Minibinder design against a DUF2312 domain protein

The binder covered one side of a long target helix, where greasy side chains were interspersed with charged and polar ones, and reached onto a neighbouring helical stretch. The target was a DUF2312 domain-containing protein from Parvibaculaceae, and the binder was a helical design of 91 residues. All structures and binding outcomes here were predicted by computation, not measured.

Target sequence: MSGIGHNLPNAKLRKFFERLERLQDEIDALNGDKSELYAEAKAMGFDPKIMRIVFSRRQQDTAELQEKDAKIALYEEALSGVKKKTGTERATRARARGGDDADAS

Starting binder: DDDDDGDDDDLDRKFRRILKEILELLKEIREVIKEIEKSGGGDDDDKELIKMLKELLKLLKKLLENLDADNDEQKRRKKRIIEIIEEAIDD

The two are predicted to dock like this:
Amino acid sequence: MSGIGHNLPNAKLRKFFERLERLQDEIDALNGDKSELYAEAKAMGFDPKIMRIVFSRRQQDTAELQEKDAKIALYEEALSGVKKKTGTERATRARARGGDDADAS
Amino acid sequence: DDDDDGDDDDLDRKFRRILKEILELLKEIREVIKEIEKSGGGDDDDKELIKMLKELLKLLKKLLENLDADNDEQKRRKKRIIEIIEEAIDD
Repeated sequence: MSGIGHNLPNAKLRKFFERLERLQDEIDALNGDKSELYAEAKAMGFDPKIMRIVFSRRQQDTAELQEKDAKIALYEEALSGVKKKTGTERATRARARGGDDADAS
Repeated sequence: DDDDDGDDDDLDRKFRRILKEILELLKEIREVIKEIEKSGGGDDDDKELIKMLKELLKLLKKLLENLDADNDEQKRRKKRIIEIIEEAIDD
């Protein structure tokens, strides 16, 4: 017999559920804010797909981008005497099992 | 939290804040499950409680899946947390 009135720990479950509902509202609001921003940019004549790309690139550290671009140019020069194929930068699958959760802060 | 000069930075801060709140809730739910298991955890009421908490983890996963990610960094952060939630469900 699972009674709601039996169980004061249900107050803790209710608190968890209320936090989930608040998170849902925050997610919906953020998704809506993004949609409004893109619609405004489109109404002003900007391409939303290009706007997303620009936004993503501007969030990256400019110095980090310049260093990556310099390395890419160096590798392309070294490879230009061999073949002009898409350079292979090995995408290492993250070892998320290392228990390292530094990005959450 | 302070004055933000552009909407872009504000949106990313809200995204990261939502992820932080999801991680905190995930941690709290896992702690309650652990406490029930340490207390014996063999009681039918305890097993039902753990089942309900794991259903909350499934809802939390669905919420996170509904959060839009616009760039590779946001996608990577989101994926990492989803994996942690899935591990917590399978415990």

Each variant was made from, and compared with, the best design so far, called the incumbent. All mutations were in the binder.

1. The variant with L to H at position 63 and D to I at position 68 was predicted to bind the target no differently. In helix 2, H63 lay against target L20 and Q24 as leucine had. Loop residue 68 kept its hydrogen bonds to target N31 and K34, which came from its backbone and so did not need aspartate.

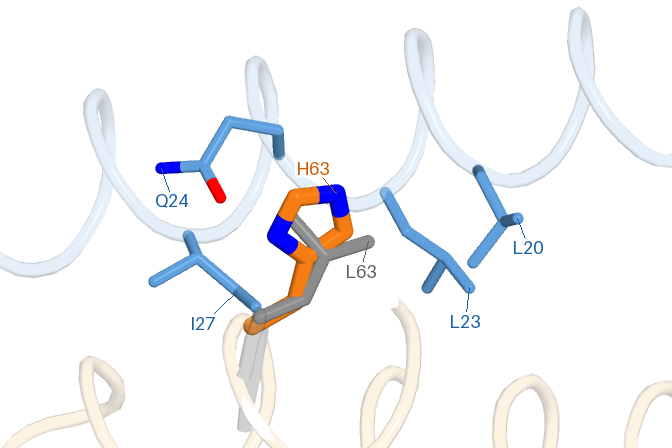
L to H at position 63 beside target L20, L23, Q24 and I27, with the old side chain gray, the new one orange and target residues blue. These views use one predicted model apiece and draw its polar contacts as dashes; the text goes by what most predictions agree on, which may be fewer bonds.

2. With V to W at position 32, the modelled complex seemed just as tightly bound. The larger helix 1 side chain added target N10 and L13 to its neighbours K12 and F16. Binder L25 and L53 lost hydrophobic contacts, however, which may have cancelled any benefit.

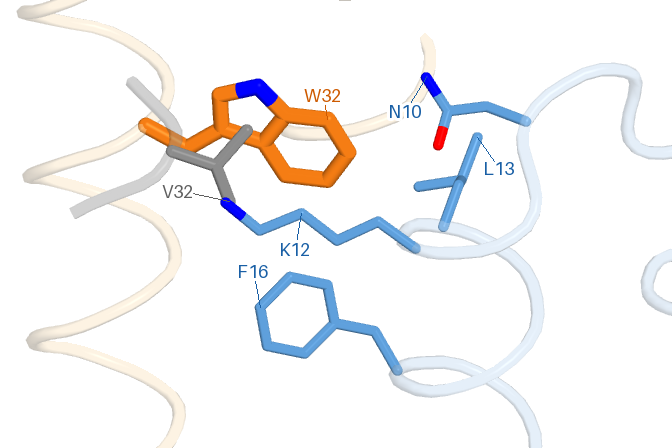
V to W at position 32, with target N10, K12, L13 and F16.

3. With D to F at position 70 and R to A at position 80, the predicted association seemed to hold. Loop residue 70 gave up its salt bridge to target K34 but packed against K34 and F55, possibly an even trade. Position 80, in helix 3, had no lasting target contact in either form.

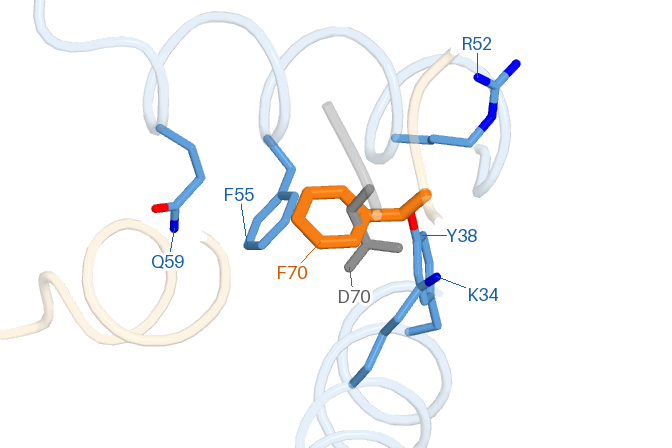
D to F at position 70, with target K34, Y38, R52, F55 and Q59.

4. Changing E to F at position 28 and L to F at position 63 brought a large loss in predicted binding. The complex could not be modelled with confidence, so the new contacts were unknown. Binder E28 had paired with target R19 and touched F16, while L63 had met target L20 and Q24. The missing charge or the added bulk could have been responsible.

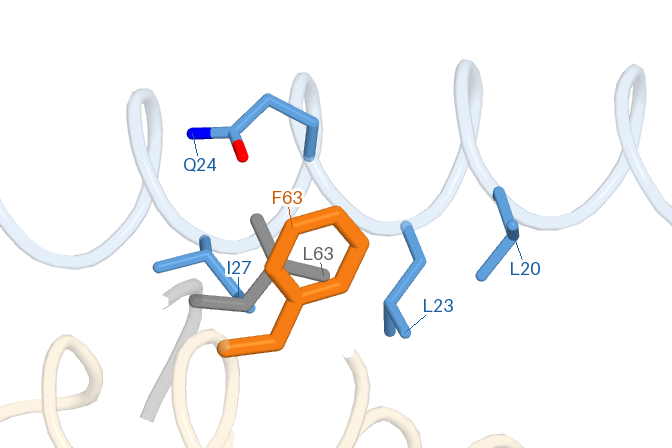
L to F at position 63, with target L20, L23, Q24 and I27.

5. Together, D to M at position 8, D to E at position 9 and L to S at position 63 strengthened predicted binding, and this variant became the incumbent. Near the start of helix 1, D8 had touched only target F55, whereas M8 also reached M51 and R52, a setting that plausibly suited a flexible, nonpolar chain. E9 gained contact with target F55, and S63 hydrogen-bonded to target Q24 in place of leucine's packing. Binder D5 also formed a salt bridge with target R58. No single mutation could be credited.

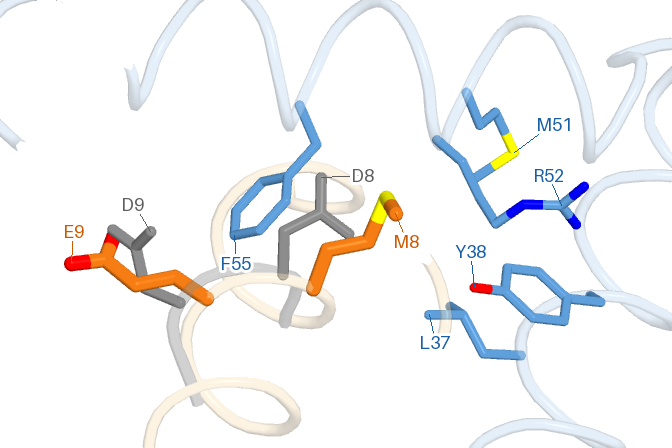
D to M at position 8 and D to E at position 9, with target L37, Y38, M51, R52 and F55 and the old binder laid onto the new pose.

6. All told, the variant with R to Y at position 17, K to R at position 34 and E to A at position 35 was predicted to bind like the incumbent. Y17 only grazed target E26, where arginine had formed a salt bridge. Binder E21 also ceased to sit near that like charge, perhaps compensating. Binder positions 34 and 35 made no persistent contact.

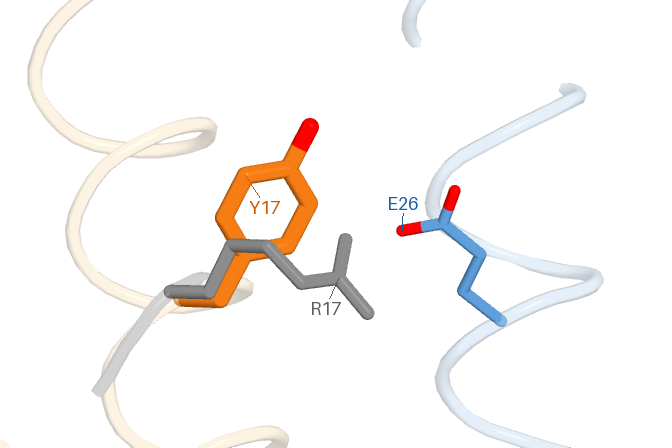
R to Y at position 17, with target E26.

7. With D to L at position 5, the modelled complex seemed more tightly bound, and the mutation was carried forward. Aspartate had formed a salt bridge with target R58, while leucine packed against target V54, F55 and R58. Covering this largely nonpolar patch was apparently worth more than the charge pair.

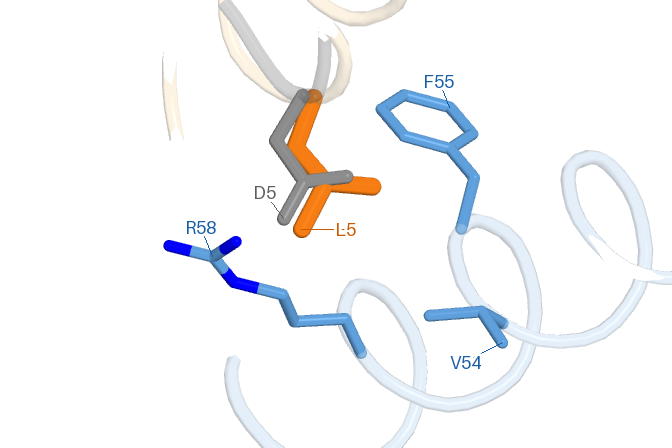
D to L at position 5, with target V54, F55 and R58.

8. With L to Q at position 25, D to N at position 43 and L to A at position 59, the predicted association held steady. Q25 left target F16 and L20 but hydrogen-bonded to the backbone of R19. A59 hardly reached target L20, and loop residue 43 lost a marginal contact with target H6. The hydrogen bond and a new salt bridge from binder E21 to target R19 may have offset the thinner packing.

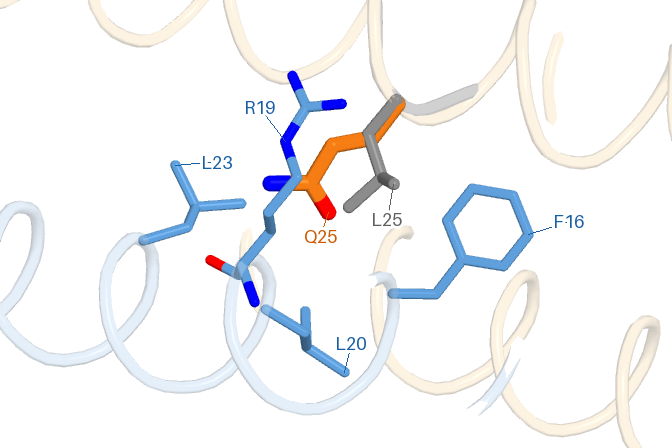
L to Q at position 25, with target F16, R19, L20 and L23.

9. Combining M to L at position 8, L to F at position 11 and D to A at position 70 produced a loss in predicted binding. Binder L8 merely brushed target L37, where methionine had lain against Y38, M51, R52 and F55. F11 kept target L30 and K34 but lost L37. In the incumbent, D70 had touched target R52, paired with K34 and hydrogen-bonded to Y38, and alanine replaced none of this. Positions 8 and 70 were the likelier causes, though they were not separated.

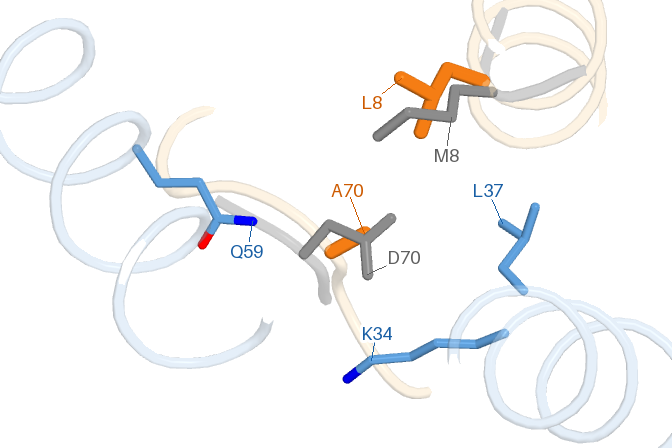
M to L at position 8 and D to A at position 70, with target K34, L37 and Q59 and the old binder laid onto the new pose.

10. Changing D to Y at position 70 weakened predicted binding. Tyrosine still touched target K34 and Y38, but the salt bridge, hydrogen bond and R52 contact disappeared, and binder L5 and M8 lost some packing. An aromatic residue had been tolerated here in variant 3, when aspartate engaged only K34, so its wider polar network had probably made it harder to replace.

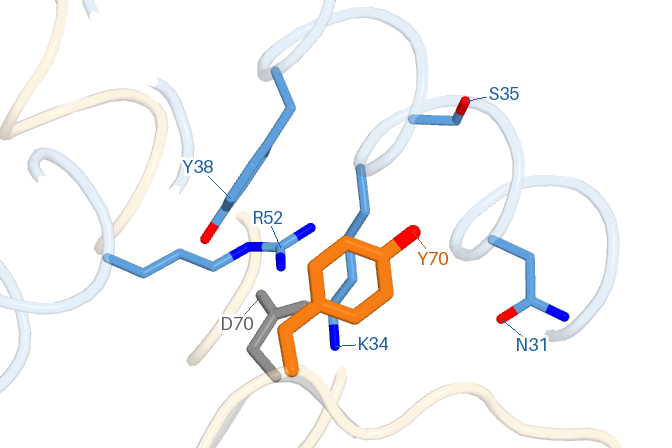
D to Y at position 70, with target N31, K34, S35, Y38 and R52 and the old binder laid onto the new pose.

11. The variant with D to S at position 2, L to F at position 11 and E to R at position 73 was computed to bind no differently. F11 retained target L30, K34 and L37 and added D33, while binder K14, F15 and I18 lost contacts nearby. Positions 2 and 73 shed only faint contacts. This suggested that F11 alone had not caused the loss in variant 9.

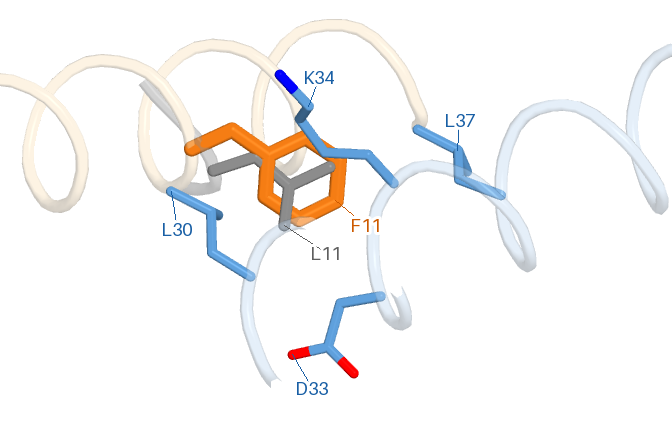
L to F at position 11, with target L30, D33, K34 and L37.

12. With D to Y at position 7 and L to N at position 11, the modelled complex seemed as tightly bound as before. Y7 rested on target L37 as aspartate had, and N11 kept target L30 and K34 but not L37. Position 11 thus appeared to accept polar as well as nonpolar side chains.

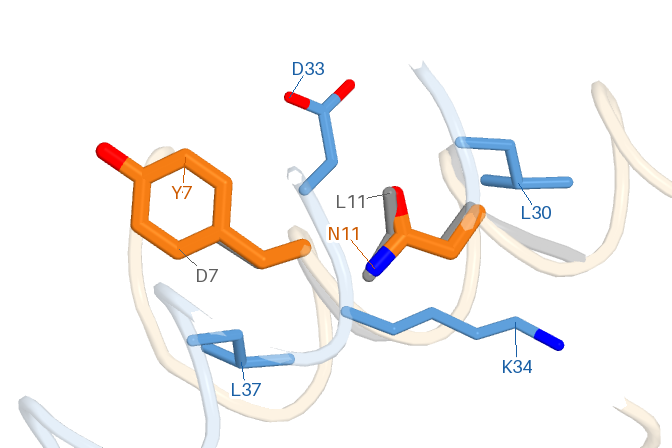
L to N at position 11 and D to Y at position 7, with target L30, D33, K34 and L37.

13. With I to R at position 18, the predicted association again seemed to hold. Midway along helix 1, arginine gained a salt bridge to target E26, kept I27 and lost L30. Binder K14 lost its own salt bridge to target D33, so the new pairing may only have balanced the losses.

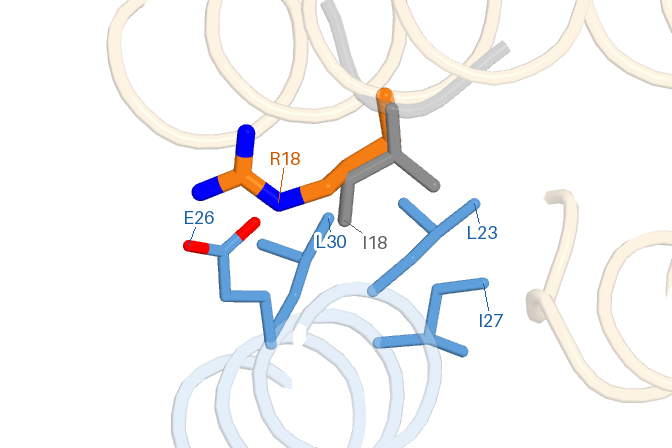
I to R at position 18, with target L23, E26, I27 and L30.

14. Changing D to I at position 4 and N to S at position 71 gave a gain in predicted binding and a new incumbent. Aspartate had skimmed target F46 and M51, whereas I4 settled against A41, M44 and F46, a greasy patch suited to isoleucine. Loop residue S71 turned glancing contacts into packing on target S56 and a hydrogen bond to Q59. Binder E9 also paired with target R58, although L5 lost target F55. Either mutation, or both, could have supplied the gain.

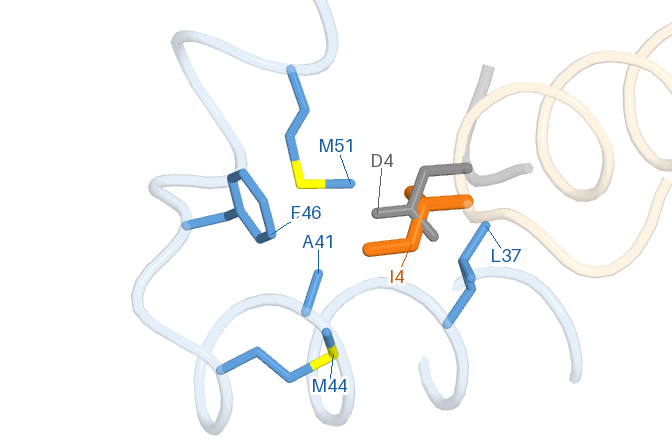
D to I at position 4, with target L37, A41, M44, F46 and M51.

15. Changing D to T at position 72 left predicted binding as it was. This helix 3 residue hydrogen-bonded to target S56 through its backbone, which threonine could do equally well.

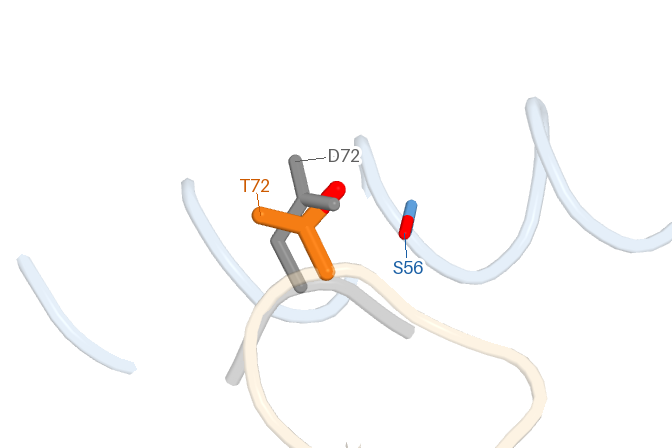
D to T at position 72, with target S56.

16. The variant with S to I at position 63 was predicted to bind about as strongly as the incumbent. Isoleucine exchanged the hydrogen bond to target Q24 for packing on L20, L23 and Q24. Either interaction seemed adequate, hinting that the gain in variant 5 owed more to positions 8 and 9.

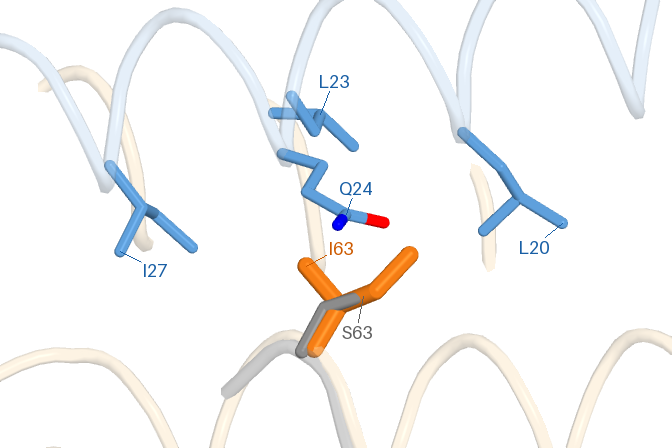
S to I at position 63, with target L20, L23, Q24 and I27.

17. With D to Y at position 12, I to M at position 29 and L to N at position 49, the modelled complex seemed more loosely bound. Y12 touched target F55 and Q59 but lacked aspartate's hydrogen bond to Q59. M29 stayed on target F16, while N49 in helix 2 lost leucine's contact with target L8. Binder L5 and D70 also lost contacts, and the cause could not be assigned to one mutation.

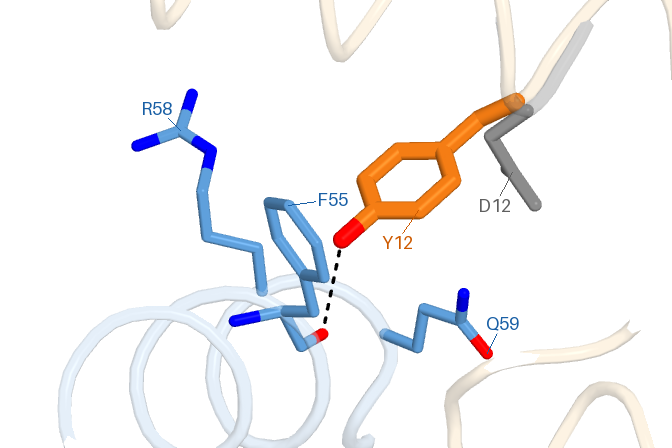
D to Y at position 12, with target F55, R58 and Q59.

Variant 14 was the best design overall, with a confidently modelled interface and far stronger predicted binding than the start. It carried I4, L5, M8, E9, S63 and S71, accumulated from variants 5, 7 and 14.

Final binder: DDDILGDMEDLDRKFRRILKEILELLKEIREVIKEIEKSGGGDDDDKELIKMLKELLKLLKKSLENLDADSDEQKRRKKRIIEIIEEAIDD

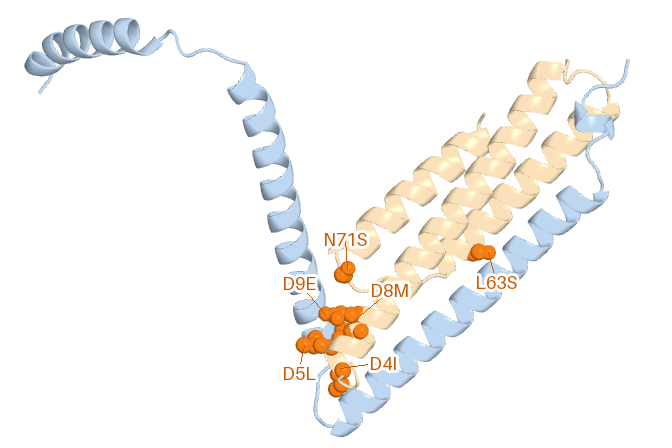
The final complex, with the target pale blue, the binder pale orange and side chains that differ from the start as orange spheres.

The predictions favored nonpolar side chains in place of aspartates at the start of binder helix 1: isoleucine at 4 against target A41, M44 and F46, leucine at 5 beside R58, and methionine at 8 against Y38, M51 and F55. Only the benefit at position 5 was isolated. They also favored keeping aspartate at 70 for target K34 and Y38, and the best design had polar residues at 9, 12 and 71 for target R58 and Q59. Hydrophobic residues of helices 1 and 2 covered target F16, L20, L23, I27 and L30, though binder positions 11, 18, 25 and 63 tolerated polar replacements without gain. Positions 68 and 72 hydrogen-bonded through the backbone and accepted other side chains. The predictions argued against tyrosine at 70 once its polar network had formed, phenylalanines at 28 and 63 together, and the combinations that removed M8 with D70 or D12 with L49.